The target is an acyl carrier protein from an unclassified Corynebacterium, or possibly one domain of it.

Target sequence: DIRCPPHGGQVLDRKSLEGKTFEQPQTRERSRNHRDSGIITILQELLGPKEISIDDDFFTIGADSLTAVRLTNSIRREMSVEISIRDVFNHPTVRELSDLIADIVGSDVEEGEI

Starting binder sequence: MSVEEFLKEFDALLEELKKIGSEEEAFREFKAFLEKFKREHPDLSPEERREKFIEMLEEFLEIIDEAEENN

Modelled complex:
Amino acid sequence: DIRCPPHGGQVLDRKSLEGKTFEQPQTRERSRNHRDSGIITILQELLGPKEISIDDDFFTIGADSLTAVRLTNSIRREMSVEISIRDVFNHPTVRELSDLIADIVGSDVEEGEI
Amino acid sequence: MSVEEFLKEFDALLEELKKIGSEEEAFREFKAFLEKFKREHPDLSPEERREKFIEMLEEFLEIIDEAEENN
């Protein structure tokens, strides 16, 4: 989807952005990208309707070990990335897990894109 | 009871879970087994329990993944 970048593709201009708070009306400061949002959606399906920050520890907000199994399975299928259940236990926030996935995907750099 | 005997019981459970037609029931039965494991191994170090626990979860995931492929 061309909306993967949430910023609309505009180059930063110092006068257009007057601080670290983004000028875009981002009520989802917790979500930084499509990976974050995808993981949050999966978690909401598993845990019920609740607000989830990318810094919330999964196991503090209600996840148990079987939630980790379901999360791992869903990520593998929806994002086509081979993470393990151990990865989820070692990276128990959306931020950490999303960053791991980005690192894995980045290691598969396509020649045409560089 | 030996660790090997426990693991044989776990393997037998996994084979029975393949026959259950509902993923929700399979998850429920697996959860019950995990709770029994946690209750009956108080002398393992926290790190050893965590590692074995994770290994059991990963084997369960493989069963679930295979069932989805055979649909």

All structures and changes in binding described here come from computation, not measurement.

## Mutant 1: position 58

Replacing the binder's glutamate 58 with proline is predicted to impair binding severely. In the parent sequence, the best design so far, Glu58 projects from helix 3, rests against the target's Ile85 and hydrogen-bonds to the backbone of the neighbouring Arg86. The mutant cannot be placed reliably on the target. Proline cannot make this bond, and probably distorts the helix as well.

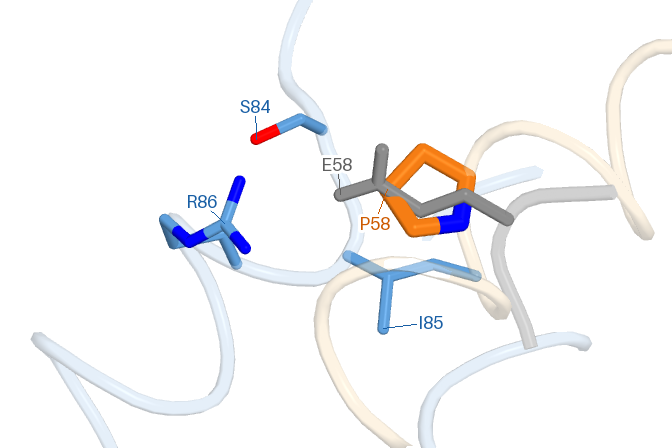
Glutamate 58 to proline, overlaid on the parent's pose beside Ser84, Ile85 and Arg86, with the old side chain gray, the new one orange and target residues blue. Here and below, any dashes link polar atoms that lie close in one sampled model; the text follows the consensus of the predictions, so the two can differ.

## Mutant 2: positions 27, 50, 53 and 61

Phenylalanine 27 to tyrosine, arginine 50 to lysine, phenylalanine 53 to aspartate and leucine 61 to tyrosine together make predicted affinity fall sharply. In the parent, Phe27 of helix 2 covers the target's Leu66, Val69 and Arg70. On helix 3, Arg50 grazes target Phe89 and Asn90, Phe53 meets Ser65, and Leu61 nestles among Val69, Thr72, Asn73 and Ile85. No dependable pose emerges for the mutant. Tyrosine may be too bulky for the site of Leu61, but the replacements cannot be judged separately.

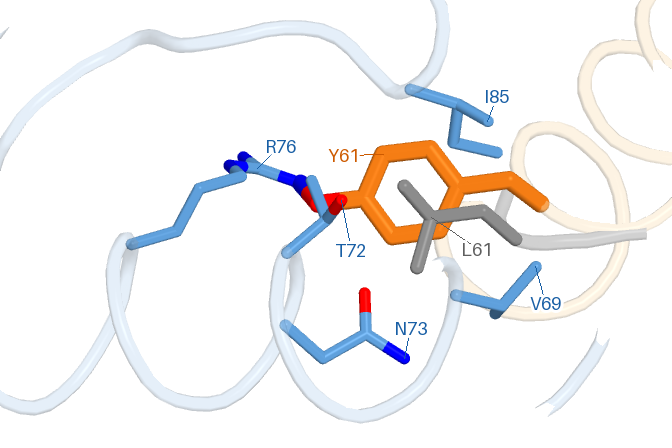
Leucine 61 to tyrosine, with the target's Val69, Thr72, Asn73, Arg76 and Ile85.

## Mutant 3: position 65

Changing aspartate 65 to glutamate is predicted to improve binding greatly. Asp65, on helix 3, has no lasting contact with the target, whereas Glu65 lies along the target's Arg76 and forms a salt bridge with it. The charge is unchanged, so the gain probably comes from reach: an extra methylene group brings the carboxylate to the arginine. This mutant becomes the parent sequence.

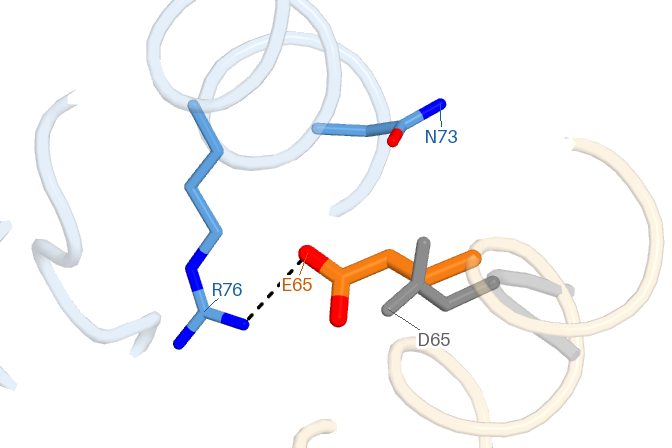
Aspartate 65 to glutamate, beside the target's Asn73 and Arg76.

## Mutant 4: positions 24, 34, 57 and 61

With glutamate 24 changed to tyrosine, leucine 34 to tryptophan, leucine 57 to glutamine and leucine 61 to threonine, the mutant ranks far lower. The parent's Glu24 pairs with target Arg70, Leu34 touches Leu66, and Leu57 sits among Ser65, Val69, Ile85 and Phe89. The mutant's position on the target is uncertain. Polar residues at both 57 and 61 plausibly weaken the hydrophobic centre of the interface, though the other replacements may contribute.

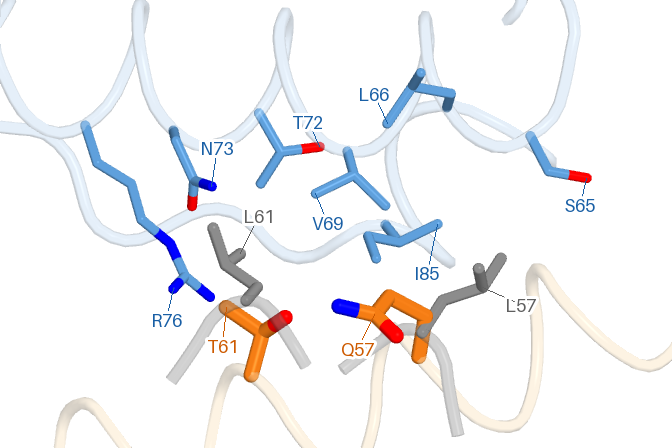
Leucine 57 to glutamine and leucine 61 to threonine, with target residues including Ser65, Val69, Thr72 and Ile85.

## Mutant 5: position 58

Predicted affinity falls steeply when glutamate 58 becomes serine. In the current parent, Glu58 hydrogen-bonds to the target backbone at Ile85 and Arg86 and leans on Ile85. Ser58 only brushes Ile85 and loses the bonds. Together with the proline mutant, this suggests that the position needs a side chain long enough to present an acceptor to the backbone NH groups.

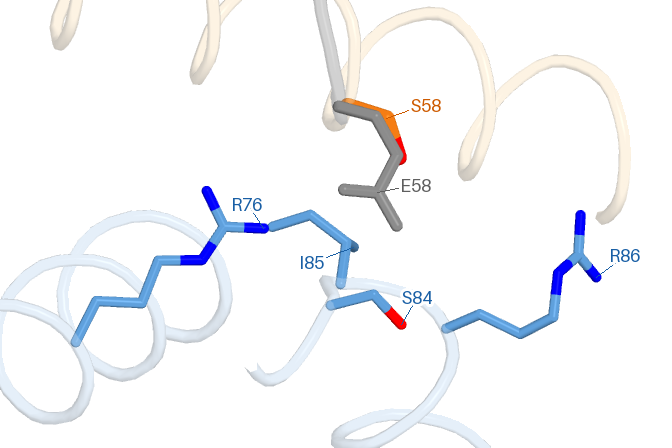
Glutamate 58 to serine, near the target's Arg76, Ser84, Ile85 and Arg86.

## Mutant 6: position 34

Leucine 34 to isoleucine leaves predicted affinity essentially unchanged. Leu34, on helix 2, touches the target's Leu66, and its differently branched isomer does not maintain that contact. The contact therefore seems to contribute little. The parent sequence is retained.

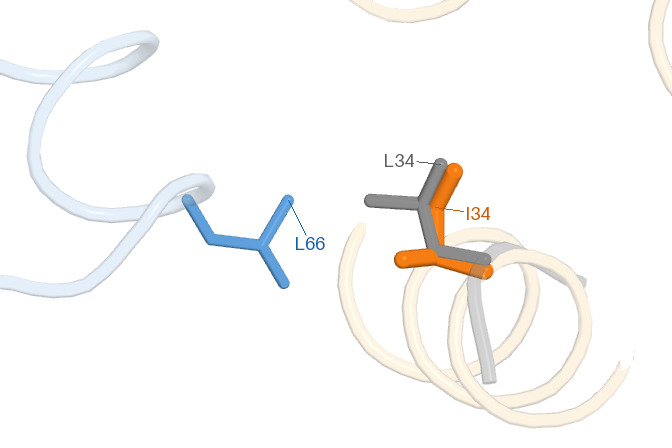
Leucine 34 to isoleucine, beside the target's Leu66.

## Mutant 7: positions 24, 31, 58 and 60

The combination of glutamate 24 to proline, lysine 31 to histidine, glutamate 58 to aspartate and phenylalanine 60 to leucine is predicted to impair binding greatly. Pro24 loses the salt bridge to target Arg70, His31 the contact with Leu66, and Leu60 the contact with Val69. Asp58 still touches Ile85 but makes no backbone bonds, consistent with a need for glutamate's length. The binder's unchanged Phe27 and Leu34 also lose hydrophobic contacts, so the damage is widespread and cannot be assigned to one replacement.

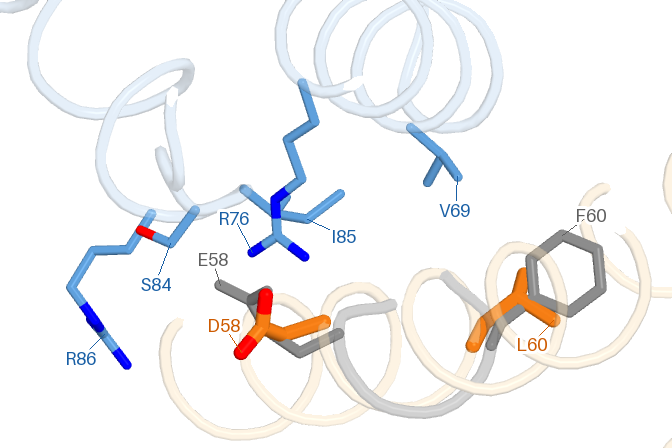
Glutamate 58 to aspartate and phenylalanine 60 to leucine, with the target's Val69, Arg76, Ser84, Ile85 and Arg86.

## Mutant 8: position 23

Glutamate 23 to alanine ranks lower than the parent. Glu23, on helix 2, has only a glancing contact with the target's Arg70, and Ala23 has no persistent one. So small a difference hardly explains the result. A negative charge here may help at longer range, since this face of the target is rich in arginine.

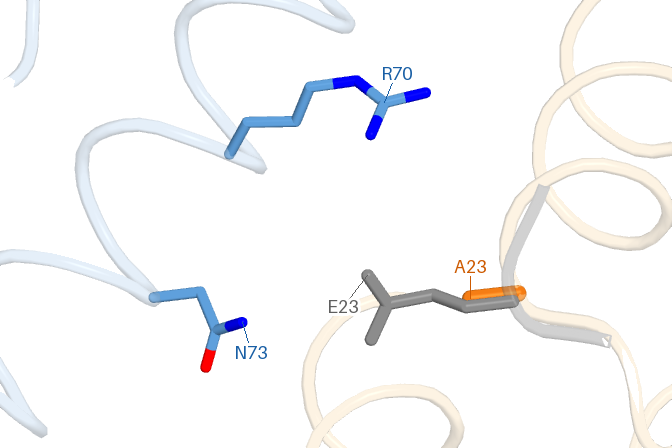
Glutamate 23 to alanine, near the target's Arg70 and Asn73.

## Mutant 9: positions 23, 34, 50 and 57

Changing glutamate 23 to lysine, leucine 34 to histidine, arginine 50 to lysine and leucine 57 to threonine produces a large fall in predicted affinity. Lys23 puts a positive charge near target Arg77, and His34 leaves Leu66 to graze Ser65. The smaller Thr57 keeps Val69 and Ile85 but no longer reaches Ser65 or Phe89.

Some changes look favorable: Lys50 rests on target Phe89, where Arg50 sat near the like-charged Arg86, and the binder's Glu58 gains a salt bridge to Arg76. However, Glu58 loses its bond to the Arg86 backbone, while the binder's Phe27 and Leu61 part from Val69 and Ile85, respectively. The new contacts apparently cannot offset these losses.

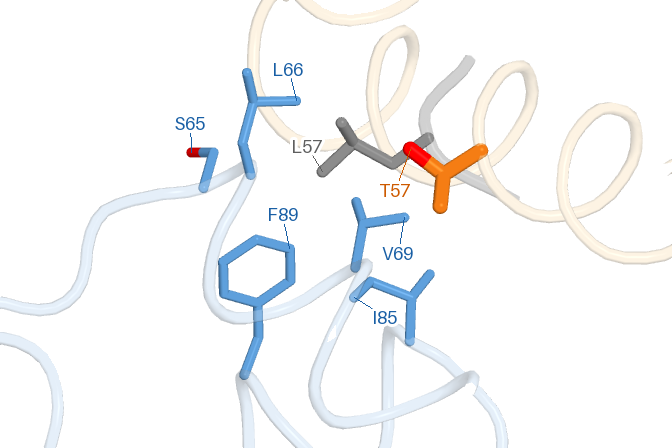
Leucine 57 to threonine, among the target's Ser65, Leu66, Val69, Ile85 and Phe89.

## Mutant 10: positions 24, 27, 34 and 61

A mutant carrying glutamate 24 to arginine, phenylalanine 27 to glutamate, leucine 34 to methionine and leucine 61 to serine ranks much lower. Arg24 and Met34 lose their predecessors' contacts. Glu27 keeps target Leu66 and pairs with Arg70 but gives up Val69, and Ser61 trades leucine's broad packing for a hydrogen bond to Asn73.

Elsewhere, the binder's Glu23, Lys31 and Arg50 gain polar partners in the target's Arg70, Asp64 and Asn90. Yet binder Phe60 leaves Val69, and Glu58 again loses the Arg86 backbone. Added polar contacts seem a poor exchange for the packing and backbone bonding they displace.

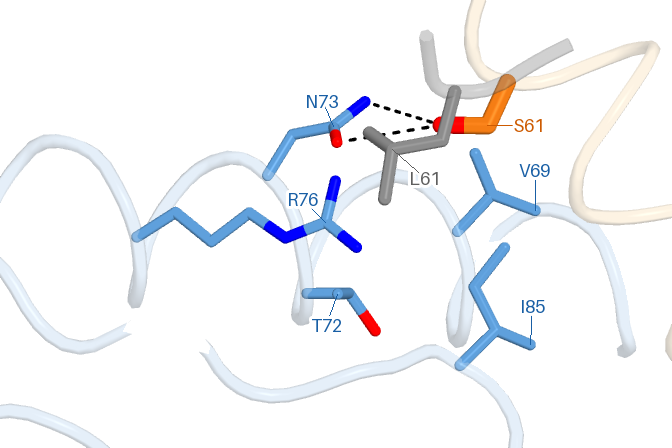
Leucine 61 to serine, with the target's Val69, Thr72, Asn73, Arg76 and Ile85.

## Mutant 11: positions 27, 31, 44 and 53

Phenylalanine 27 to tyrosine, lysine 31 to glycine, leucine 44 to methionine and phenylalanine 53 to histidine are together predicted to improve binding. Tyr27 preserves the aromatic cover over target Leu66, Val69 and Arg70. Gly31 retains only a trace of lysine's contact with Leu66, and loop residue 44 has no regular target contact in either form. His53 hydrogen-bonds to target Ser65, which phenylalanine could only lean against.

That bond is a plausible source of the gain, although no mutant isolates it. The result also suggests that Tyr27 was not by itself responsible for the outcome of mutant 2. All four replacements pass into the new parent sequence.

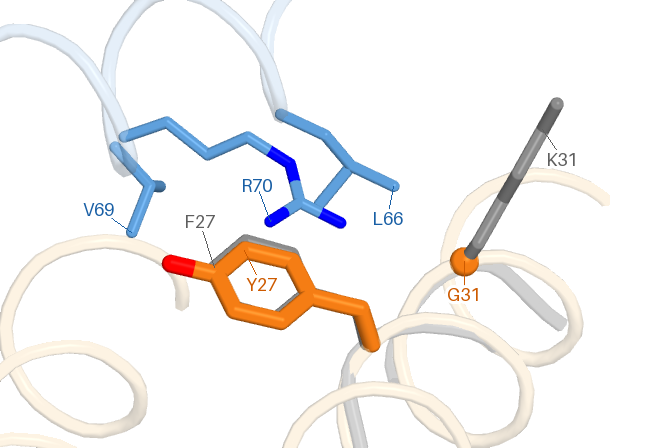
Phenylalanine 27 to tyrosine and lysine 31 to glycine, beside the target's Leu66, Val69 and Arg70.

## Mutant 12: positions 54, 57, 58 and 68

Predicted affinity drops sharply with isoleucine 54 to valine, leucine 57 to methionine, glutamate 58 to lysine and glutamate 68 to arginine. In the parent, Ile54 lies against target Arg86 and Phe89, Leu57 fills the hydrophobic centre, Glu58 holds the backbone, and Glu68 hydrogen-bonds to Asn73. The mutant yields no trustworthy pose. Lysine cannot accept the backbone bonds, and reversing two negative charges probably brings repulsion from the target's arginines, but the individual effects are unknown.

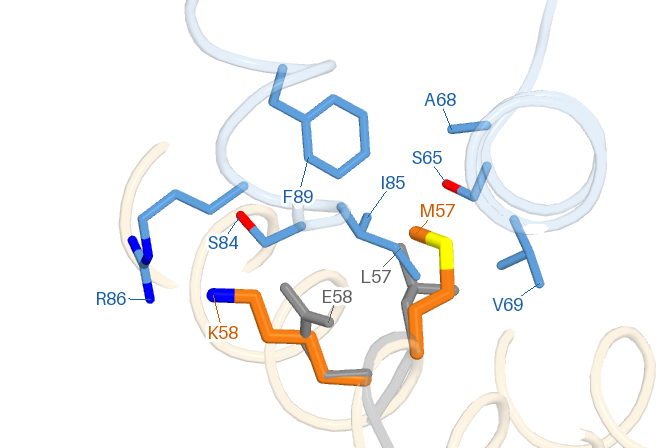
Leucine 57 to methionine and glutamate 58 to lysine, overlaid on the parent's pose near target residues including Val69, Ile85, Arg86 and Phe89.

## Mutant 13: position 35

Glutamate 35 to arginine ranks about level with the parent, which is kept. Neither side chain engages the target from this position on helix 2. Charge reversal thus appears tolerable away from the contact surface.

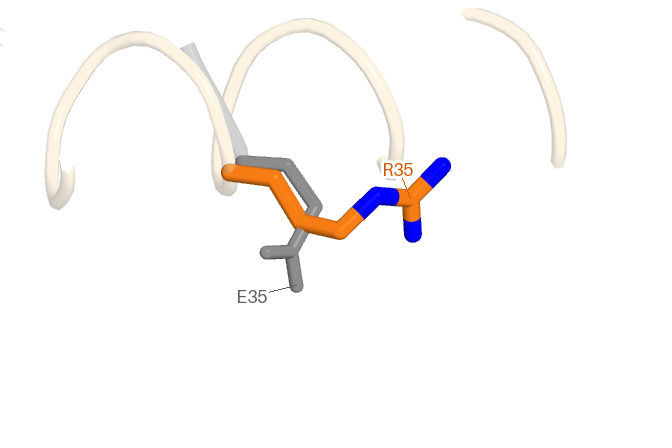
Glutamate 35 to arginine, with no target residue near enough to show.

## Mutant 14: position 45

Replacing serine 45 with proline has no appreciable effect on predicted affinity. This loop position makes no sustained target contact before or after, although the binder's Ile54 loses touch with target Phe89. A loop probably accommodates proline more easily than an interface helix does. The replacement is not carried forward.

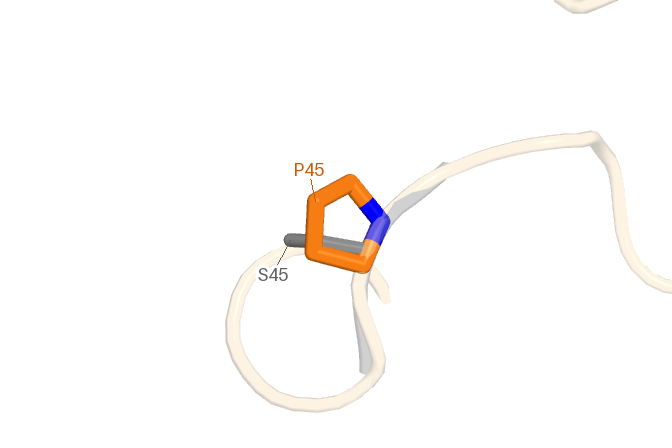
Serine 45 to proline, with no target residue in close range.

## Mutant 15: positions 27, 31, 58 and 65

Tyrosine 27 to glutamate, glycine 31 to methionine, glutamate 58 to tryptophan and glutamate 65 to aspartate are jointly predicted to impair binding severely. No convincing pose is found. The mutant removes the ring over target Leu66 and Val69, alters the marginal position 31, discards the carboxylate that binds the Ile85 and Arg86 backbone, and shortens the one that reaches Arg76. Earlier single replacements suggest that the changes at 58 and 65 could each be costly.

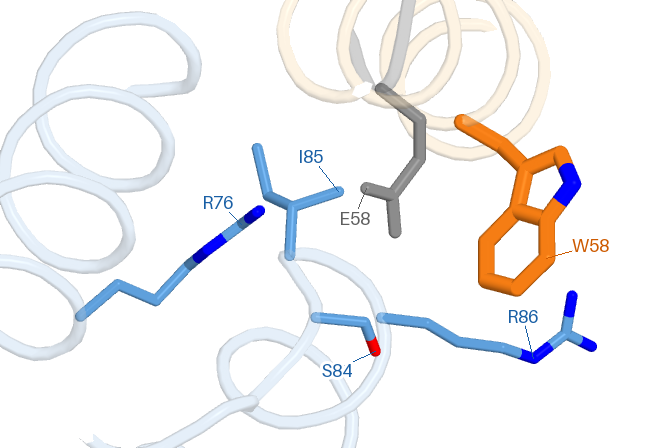
Glutamate 58 to tryptophan, near the target's Arg76, Ser84, Ile85 and Arg86.

## Mutant 16: position 67

With alanine 67 changed to methionine, predicted affinity holds roughly steady. Neither residue, on helix 3, stays in contact with the target. Elsewhere the binder's Glu24 forms a salt bridge with target Arg70, Leu61 touches Arg76 and Glu68 touches Arg77, but these additions bring no evident advantage. The parent sequence stands.

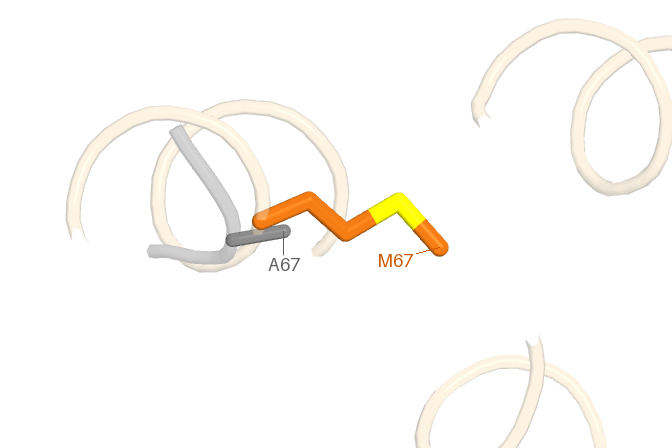
Alanine 67 to methionine, with no target residue close enough to appear.

## What the predictions favor

The best design is mutant 11, which combines Glu65 with Tyr27, Gly31, Met44 and His53. It ranks far higher than the starting binder, and its interface is modelled with confidence.

Final binder sequence: MSVEEFLKEFDALLEELKKIGSEEEAYREFGAFLEKFKREHPDMSPEERREKHIEMLEEFLEIIEEAEENN

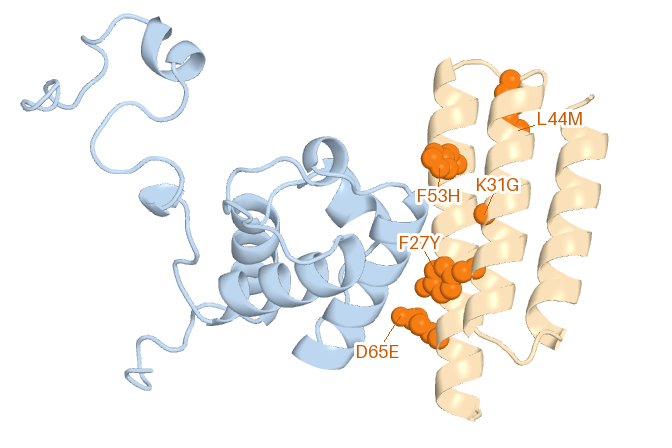
The final complex, with the target pale blue, the binder pale orange and side chains that differ from the start as orange spheres.

The predictions favor a hydrophobic centre bordered by well-placed polar groups. The binder's Leu57 and Leu61 cover target Val69 and Ile85, supported by Ile54 and Phe60. An aromatic ring at binder position 27 spans Leu66, Val69 and Arg70, while Phe30 and Leu34 also meet Leu66. Every mutant that alters 57 or 61 ranks far lower, though always with other replacements present.

The clearest preferences are for glutamate at binder position 58, to bond with the target backbone at Ile85 and Arg86, and at 65, to reach Arg76. Glutamate is also favored over alanine at 23. Around the edge, the binder's Glu51 pairs with target Arg86, His53 bonds to Ser65 and Glu68 to Asn73, although none is tested alone.

The changes to avoid are shortening the key glutamates, putting proline at 58 and, on the less direct evidence of combined replacements, trading central packing for polar contacts or adding positive charge opposite the target's arginines. The replacements tried singly at 34, 35, 45 and 67 make little predicted difference.